# Nanobody edits against a DUF1579 domain-containing protein

The target was a DUF1579 domain-containing protein from Bacteroidota: MKKYITIIVLAILSFGLNAQSENLDDKHKEYPIVKALIGDKWTGSGVLMGKEATFTMDWQRVLGNKFLKLEFQNERKSEDDKNIVFNATAFYKIVNDSTVVGNWFDIRGMTFPLKGSLTENELTIFWGNEETEMGKTIYYFSNNNVITVEDFVMNKGEYFKFGSAQYNIKD

The starting nanobody, numbered sequentially rather than by an antibody scheme, was: QVQLQESGGGLVQAGGSLRLSCVASGRSISDHLMVWFRQAPGKERKFVAAIIGTLTTYAESVKGRFTISRDNAKNTVHLQMNSLKPEDTAVYYCHSQRLGTKDEYWGKGTQVTVSS

This is the structural model for those sequences.
Amino acid sequence: MKKYITIIVLAILSFGLNAQSENLDDKHKEYPIVKALIGDKWTGSGVLMGKEATFTMDWQRVLGNKFLKLEFQNERKSEDDKNIVFNATAFYKIVNDSTVVGNWFDIRGMTFPLKGSLTENELTIFWGNEETEMGKTIYYFSNNNVITVEDFVMNKGEYFKFGSAQYNIKD
Amino acid sequence: QVQLQESGGGLVQAGGSLRLSCVASGRSISDHLMVWFRQAPGKERKFVAAIIGTLTTYAESVKGRFTISRDNAKNTVHLQMNSLKPEDTAVYYCHSQRLGTKDEYWGKGTQVTVSS
Repeated sequence: MKKYITIIVLAILSFGLNAQSENLDDKHKEYPIVKALIGDKWTGSGVLMGKEATFTMDWQRVLGNKFLKLEFQNERKSEDDKNIVFNATAFYKIVNDSTVVGNWFDIRGMTFPLKGSLTENELTIFWGNEETEMGKTIYYFSNNNVITVEDFVMNKGEYFKFGSAQYNIKD
Repeated sequence: QVQLQESGGGLVQAGGSLRLSCVASGRSISDHLMVWFRQAPGKERKFVAAIIGTLTTYAESVKGRFTISRDNAKNTVHLQMNSLKPEDTAVYYCHSQRLGTKDEYWGKGTQVTVSS
């Protein structure tokens, strides 16, 4: 009985999405930073909270190419020399030519709304709102073969960097 | 919950030094953003210095004179203030935000007075 009710609700919701979603992606400019991010798994290294860390990110088009999915991981040592692994999944949609919206979900059980913007060489994501922690993440070409990612937390109107990573563009 | 207690304020002549301490109780602050703010009479609280892990950030007005540090074993944050000026006169507040949350905490403040 519950299964049939759930199936009916999902079927009703799918009709409107098909008509609108197909046209949105096909009309958007393909920014070089987005083209570079999409691919196989990226491996990077950098600093998280002042300690060396390793990073991976995997950006893919999903759901009929209407969304970008990020699978993200970092790994670092604690003060007790134990491995700490952090995982997150995020979904992004490019709206208009340069506006990005999305949602972030991580191993801490946190969710953050995502809003941001694109330029040729930079993706800026503001995460969170007044009900959550807030911050920003900036993805940019630091040279032709390197994407740098910098993470900031916002406190009382100020941004404080807590992480950075450099990823090599995969061959 | 976290309780923050500042200490180390006082009266000092211009050019002198003070070391402020902020001791936290109730929870480890190792995953907190720790911030010093200051408030001069009749003015808004202003950012002074912050630390996340070992990463530090300073207001331009104190850069090169003040040093923030943390001792996680003692659950304590310090502000070393050198080359003090009369314009550094303020109540100094310790502030804590647990990363990944909106939980934040304030100390009661400690007075710093720099005489000319």

All structures and binding effects described here were predicted by computation, and none was measured.

## CDR3 and its neighbours

With Gly100Asn + Thr101His + Glu104Gln in place, predicted binding was much weaker than for the baseline, the best design so far and here the starting nanobody. In CDR3, Asn100 kept the backbone hydrogen bond to target Glu133 and added a bond to target Arg108, while position 101 stayed peripheral. Gln104 reduced a salt bridge with target Lys156 to a neutral hydrogen bond, a plausible cost, though the edits could not be separated.

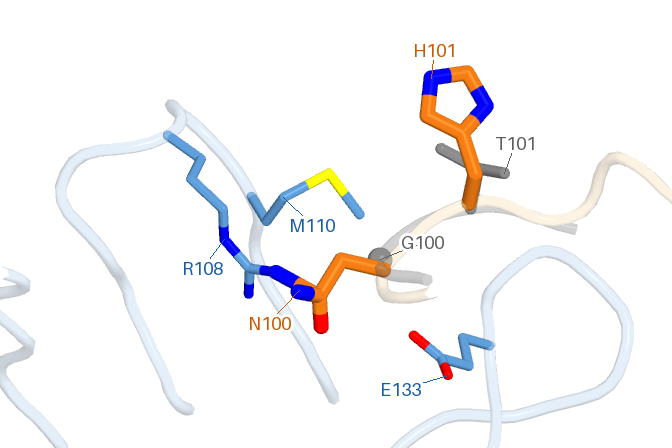
Gly100Asn + Thr101His near target Arg108, Met110 and Glu133, with old side chains gray, new ones orange and target residues blue. Here and below, any dashes link polar atoms that lie close in one sampled model; the text follows the consensus of the predictions, so the two can differ.

The next variant, Ser30Asp + His95Ser + Leu99Ile, was predicted to bind far more weakly than the baseline. Ile99 still rested against target Met49 and Val153, but the short Ser95 lost histidine's hydrogen bond to target Asn155. In CDR1, Asp30 put a negative charge near target Glu79, which may have added repulsion.

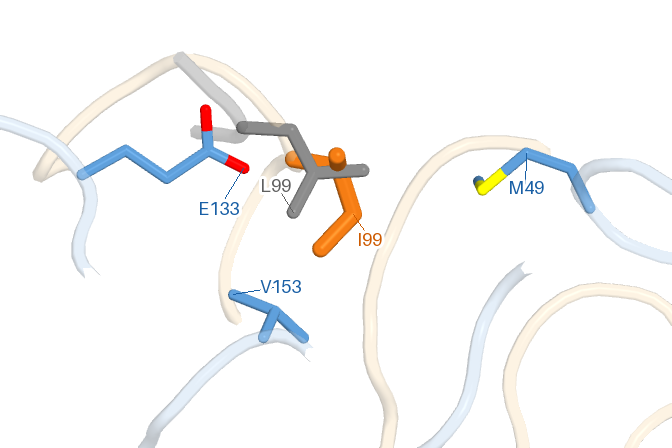
Leu99Ile beside target Met49, Glu133 and Val153.

## CDR2 and the surface around target Phe160 and Phe162

Relative to the baseline, Thr54Gly + His95Asn + Thr101Val seemed to strongly disfavor complex formation in the model. No reliable binding arrangement emerged, so the new contacts were unknown. Previously, Thr54 had hydrogen-bonded to the backbone of target Met49 and Gly50, and His95 to target Asn155. Glycine's flexibility might have loosened CDR2.

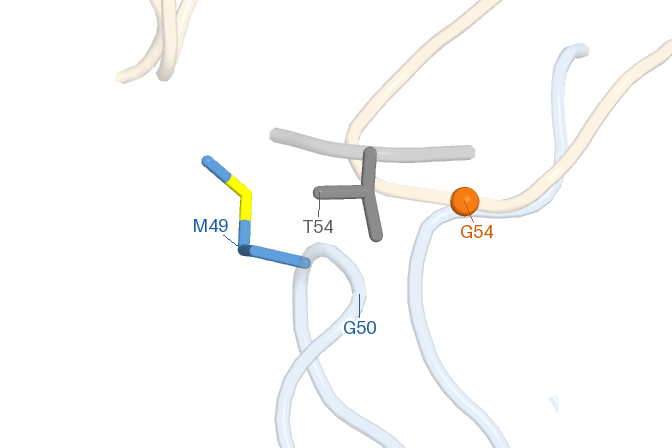
Thr54Gly beside target Met49 and Gly50.

When Leu33Val + Thr57Trp + Gln97Asn was made, expected binding was much poorer, again without a dependable placement. Leu33 and Thr57 had both leaned on target Phe160, while Leu33 and Gln97 had contacted target Asn155. Shortening two side chains and greatly enlarging another may have spoiled this fit.

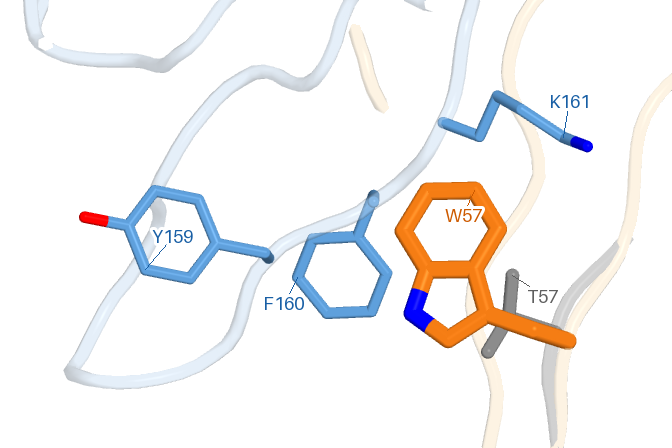
Thr57Trp near target Tyr159, Phe160 and Lys161, with the variant laid onto the earlier design's pose.

The model suggested that Ile52Leu + Leu55Phe + Gly100Thr greatly hindered recognition of the target. Leu52 kept target Phe162 and added Met49. Phe55 left target Met49 and Gly50 to lie along Val47 and the strand from Lys161 to Ser164. Meanwhile, Thr100 lost the backbone bond to target Glu133, and binder Lys102 slipped off target Glu131. A disturbed CDR3 may have outweighed the broader CDR2 packing.

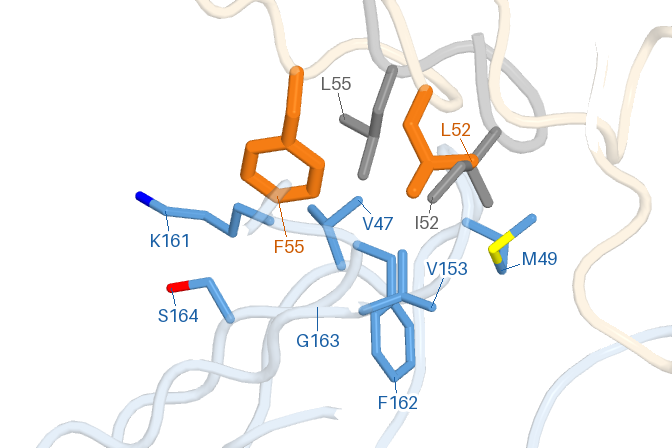
Leu55Phe + Ile52Leu among target Val47, Met49, Val153 and Lys161 through Ser164.

Judged against the baseline, the Ser30Asp + Leu99Ile variant's predicted hold was looser. Ile99 added target Phe162 to its partners, but Asp30 again faced the like charge of target Glu79. The setback was smaller than when His95Ser had accompanied the same pair, suggesting that His95 and its bond to target Asn155 were worth keeping.

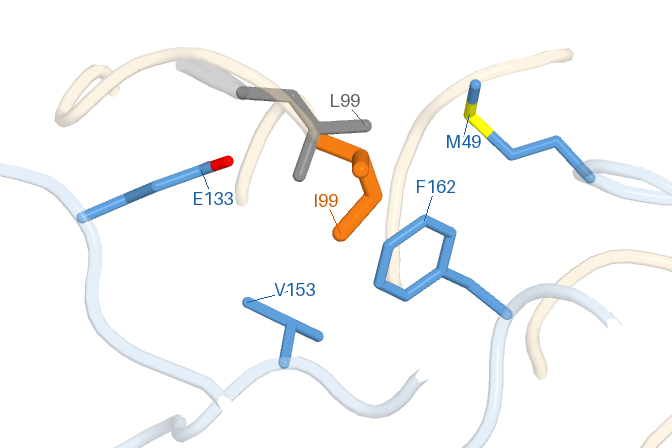
Leu99Ile near target Met49, Glu133, Val153 and Phe162.

With Leu55Tyr + Thr57Lys + Gln97Lys in place, predicted binding was stronger, and this variant became the baseline. Tyr55 lay along the target's Lys161 to Gly163 strand, touched Val47 and hydrogen-bonded to Ser164. Lys57 kept the contact with target Phe160 while adding a salt bridge to Glu158 and a bond to the Tyr159 backbone. Lys97 exchanged a hydrogen bond to target Asn155 for packing there and a salt bridge to target Glu133. Lysine's greasy stem and charged tip plausibly suited both sites, although credit belonged to the edits jointly.

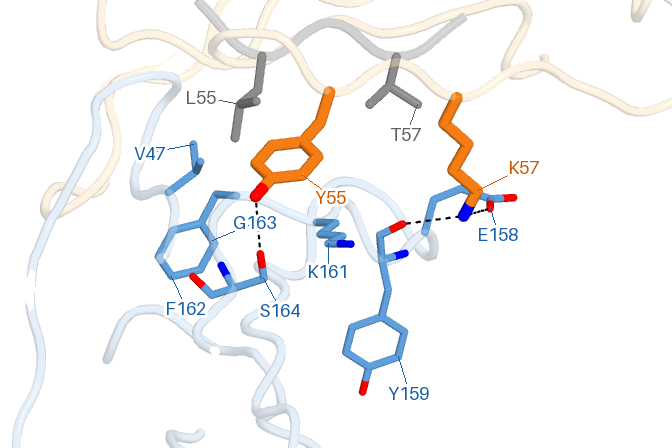
Leu55Tyr + Thr57Lys beside target Val47, Glu158, Tyr159 and Lys161 through Ser164.

## The hydrophobic patch and its flanks

Evaluated alone, Leu99Trp was predicted to bind more weakly than the baseline. Leu99 had by then settled against target Met49, Val153 and Phe162. Tryptophan kept the last two but traded Met49 for the charged Glu133, suggesting that its broad ring fitted this hydrophobic patch less well.

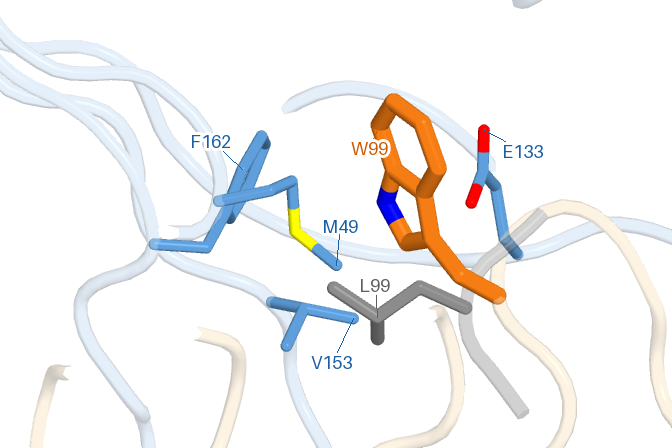
Leu99Trp among target Met49, Glu133, Val153 and Phe162.

Relative to the baseline, Leu99Ile alone seemed to favor complex formation in the model, and it was carried forward. Isoleucine touched the same target residues as leucine. Nearby, binder Gly100 gained a backbone bond to target Arg108, while binder Lys102 lost one to target Glu130. Isoleucine branches closer to the backbone and may have adjusted the loop's shape. Its earlier appearances had been on another baseline and alongside Ser30Asp, which could have masked a benefit.

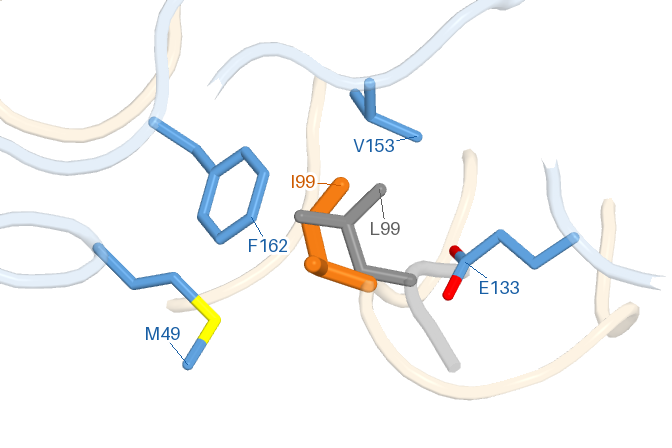
Leu99Ile against target Met49, Glu133, Val153 and Phe162.

When Tyr55Leu + Thr101Ile + Glu104Pro was made, expected binding was poorer. Tyr55 had covered target Lys161, Phe162 and Gly163, though its bonds to Ser164 had not persisted; leucine reached only Lys161. Ile101 remained peripheral, Pro104 gave up the salt bridge to target Lys156, and binder Gly100 lost target Arg108. Reduced packing and lost polar contacts could both have contributed.

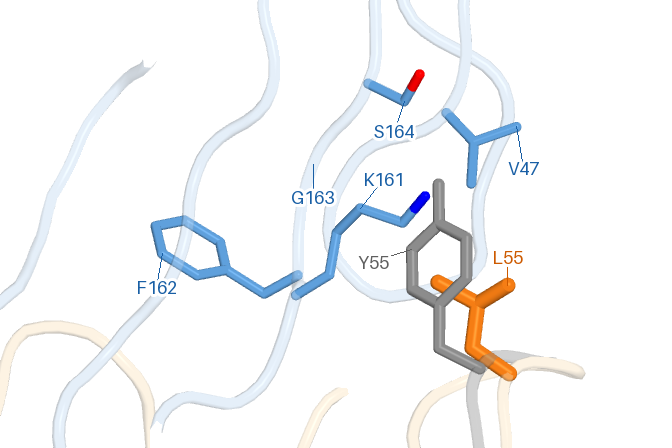
Tyr55Leu near target Val47 and Lys161 through Ser164.

## CDR1 and the charged residues of the site

The model suggested that Ser30Asp + Asp31Glu enhanced recognition of the target, and both edits joined the baseline. Asp31 had only grazed target Met49, whereas the longer Glu31 packed against it and formed salt bridges with target Lys51 and Arg76. Asp30 gave up serine's hydrogen bond to target Glu79 and still sat near that like charge, but now also paired with Lys51. These attractions probably offset the repulsion, showing how a charge's value can depend on its neighbours.

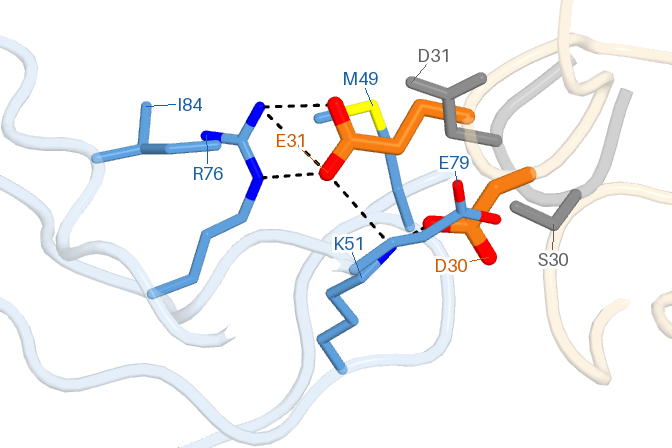
Ser30Asp + Asp31Glu near target Met49, Lys51, Arg76, Glu79 and Ile84.

Judged against this baseline, the Glu31Gln + Ile99Tyr variant's predicted hold was far looser. Glutamine resembles glutamate in size but lacks its charge, and the bridges to target Lys51 and Arg76 vanished. Tyr99 lost target Val153, while binder Lys97 and Gly100 lost target Glu133 and Arg108, respectively. The ring may have displaced its CDR3 neighbours.

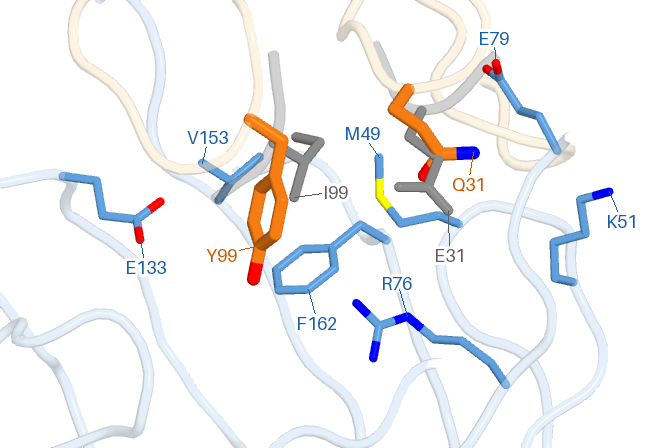
Ile99Tyr + Glu31Gln with target Met49, Lys51, Arg76, Glu79, Glu133, Val153 and Phe162.

With Ala50Gln + Gly100Asn + Thr101Lys in place, predicted binding was much weaker, and the model could not place the nanobody with confidence. Ala50 had sat against target Phe160, perhaps leaving little room for glutamine. Gly100 had bonded through its backbone to target Arg108 and Glu133, while Thr101 had contributed little contact. The responsible edit remained unclear.

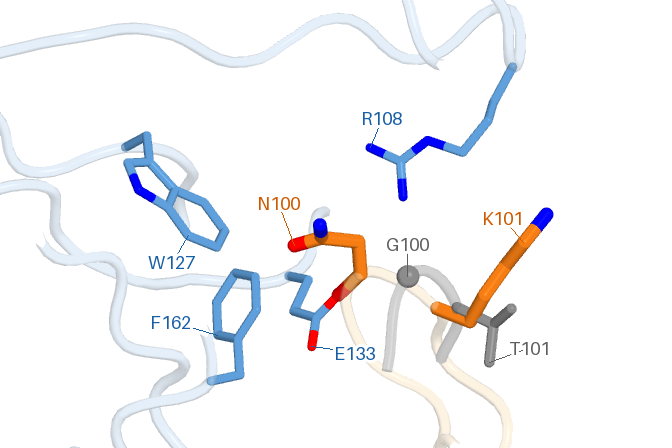
Gly100Asn + Thr101Lys near target Arg108, Trp127, Glu133 and Phe162.

## Packing around target Met49 and Asn155

The Val35Leu + Gly53Ile variant was predicted to bind far more weakly than the baseline. Both positions had made little contact, and both gained some: Leu35 with target Phe160, and Ile53 with target Met49 and Gly50. However, binder Ser28 lost its hydrogen bond to target Glu79, and binder Asp30 its bridge to target Lys51. The added bulk may have shifted CDR1, so more local packing did not mean a better interface.

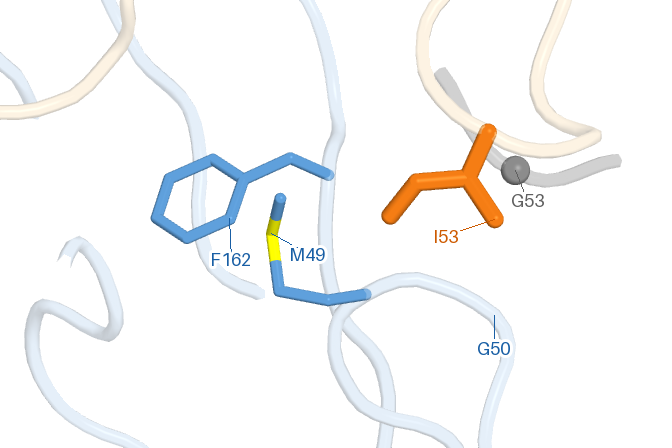
Gly53Ile beside target Met49, Gly50 and Phe162.

Relative to the baseline, Leu33Ile + Ile99Leu seemed to strongly disfavor complex formation in the model. Ile33 traded target Phe160 for Val153, and Leu99 lost target Phe162. Farther away, binder Ser28, Glu31 and Phe47 lost contacts with target Glu79, Lys51 and Glu158, respectively. Since these edits only moved a branch in each side chain, shape appeared to matter beyond hydrophobicity.

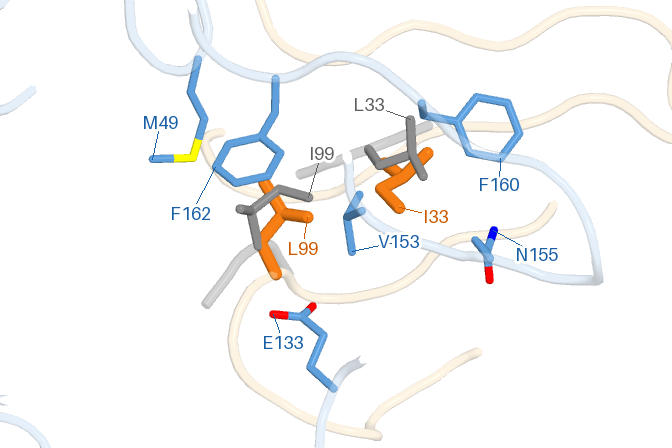
Ile99Leu + Leu33Ile among target Met49, Glu133, Val153, Asn155, Phe160 and Phe162.

When Gly53Gln + Lys97Tyr + Ile99Trp was made, expected binding was much poorer. Gln53 bonded to the backbone of target Met49, and Trp99 extended its packing to target Trp127. Yet Tyr97 could not retain the salt bridge to target Glu133, and binder Asp30 and Glu31 both lost target Lys51. As before, enlarging position 53 coincided with lost CDR1 contacts.

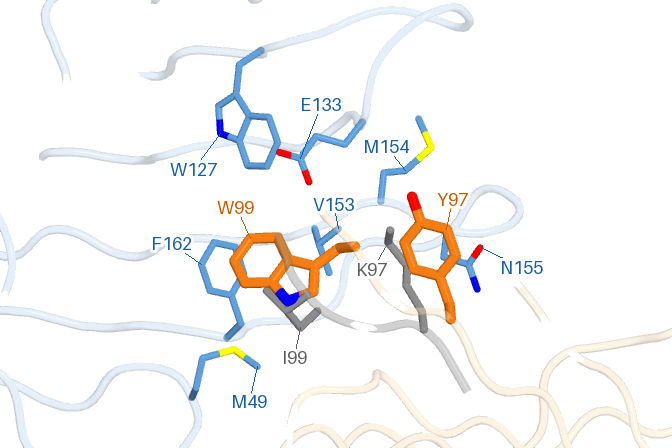
Ile99Trp + Lys97Tyr near target Met49, Trp127, Glu133, Val153, Asn155 and Phe162.

The model suggested that Glu31Met + Tyr55Gln hindered recognition of the target. Met31 preserved packing against target Met49 but, being uncharged, formed no bridges to Lys51 or Arg76. Gln55 merely brushed target Lys161, where tyrosine had covered a stretch of strand. Either loss could have explained the decline.

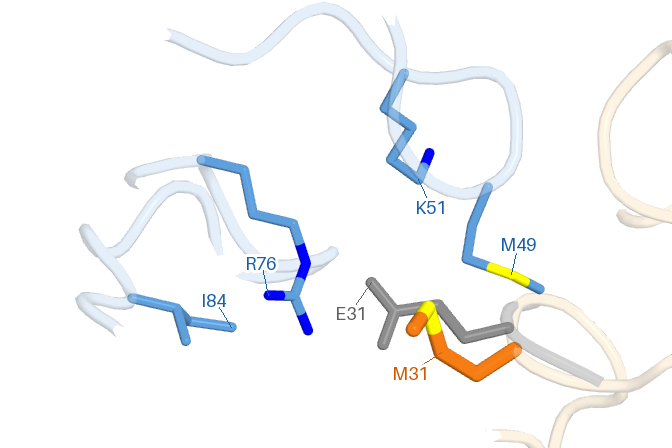
Glu31Met beside target Met49, Lys51, Arg76 and Ile84.

Judged against the baseline, the Glu31Phe + Lys97Leu + Gly100Gln variant's predicted hold was looser. Phe31 replaced its salt bridges with packing against target Lys51, Ser78 and Glu79. Leu97 kept target Asn155 but lost Glu133, and Gln100 touched target Met49 instead of bonding to Arg108 and Glu133. A new bridge from binder Arg27 to target Glu79 apparently did not compensate.

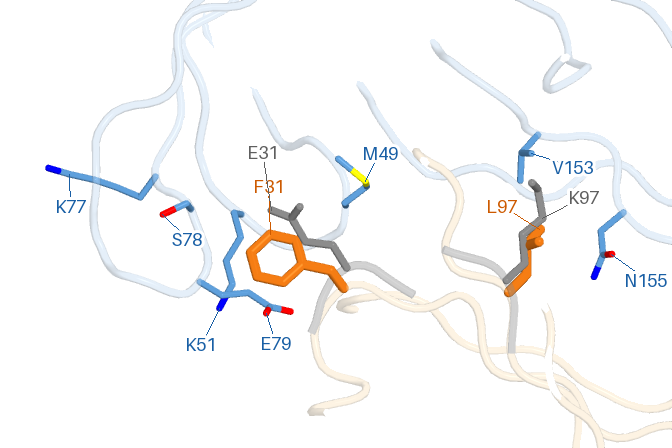
Glu31Phe + Lys97Leu near target Met49, Lys51, Ser78, Glu79, Val153 and Asn155.

## What this target wants from a binder

The best design carried Ser30Asp + Asp31Glu + Leu55Tyr + Thr57Lys + Gln97Lys + Leu99Ile. It had a confidently modelled interface and was predicted to bind far better than the starting nanobody.

Its sequence was: QVQLQESGGGLVQAGGSLRLSCVASGRSIDEHLMVWFRQAPGKERKFVAAIIGTYTKYAESVKGRFTISRDNAKNTVHLQMNSLKPEDTAVYYCHSKRIGTKDEYWGKGTQVTVSS

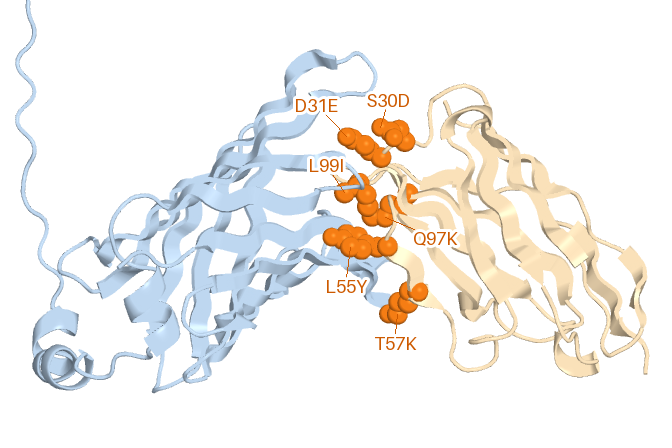
The final complex, with the target pale blue, the binder pale orange and side chains that differ from the start shown as orange spheres.

The predictions favored closely fitted hydrophobic side chains at the centre. Binder Leu33, Phe47 and the small Ala50 met target Phe160, Ile52 met target Met49 and Phe162, and Tyr55 covered the Lys161 to Gly163 strand. The clearest evidence came from single edits at binder position 99, where isoleucine outperformed leucine and tryptophan fell short against target Met49, Val153 and Phe162.

Around this centre, the predictions favored complementary charges: binder Asp30 and Glu31 toward target Lys51, with Glu31 also reaching Arg76; binder Lys57 and Lys97 toward target Glu158 and Glu133; and binder Glu104 toward target Lys156. They also favored keeping binder His95 for its bond to target Asn155, and Gly100 for its backbone bonds to target Arg108 and Glu133.

Although mostly inferred from combined edits, the changes to avoid were neutralizing those salt bridges, replacing binder Gly53 or Gly100 with larger residues, putting an aromatic ring at position 99, and placing an acid near target Glu79 without a positive partner.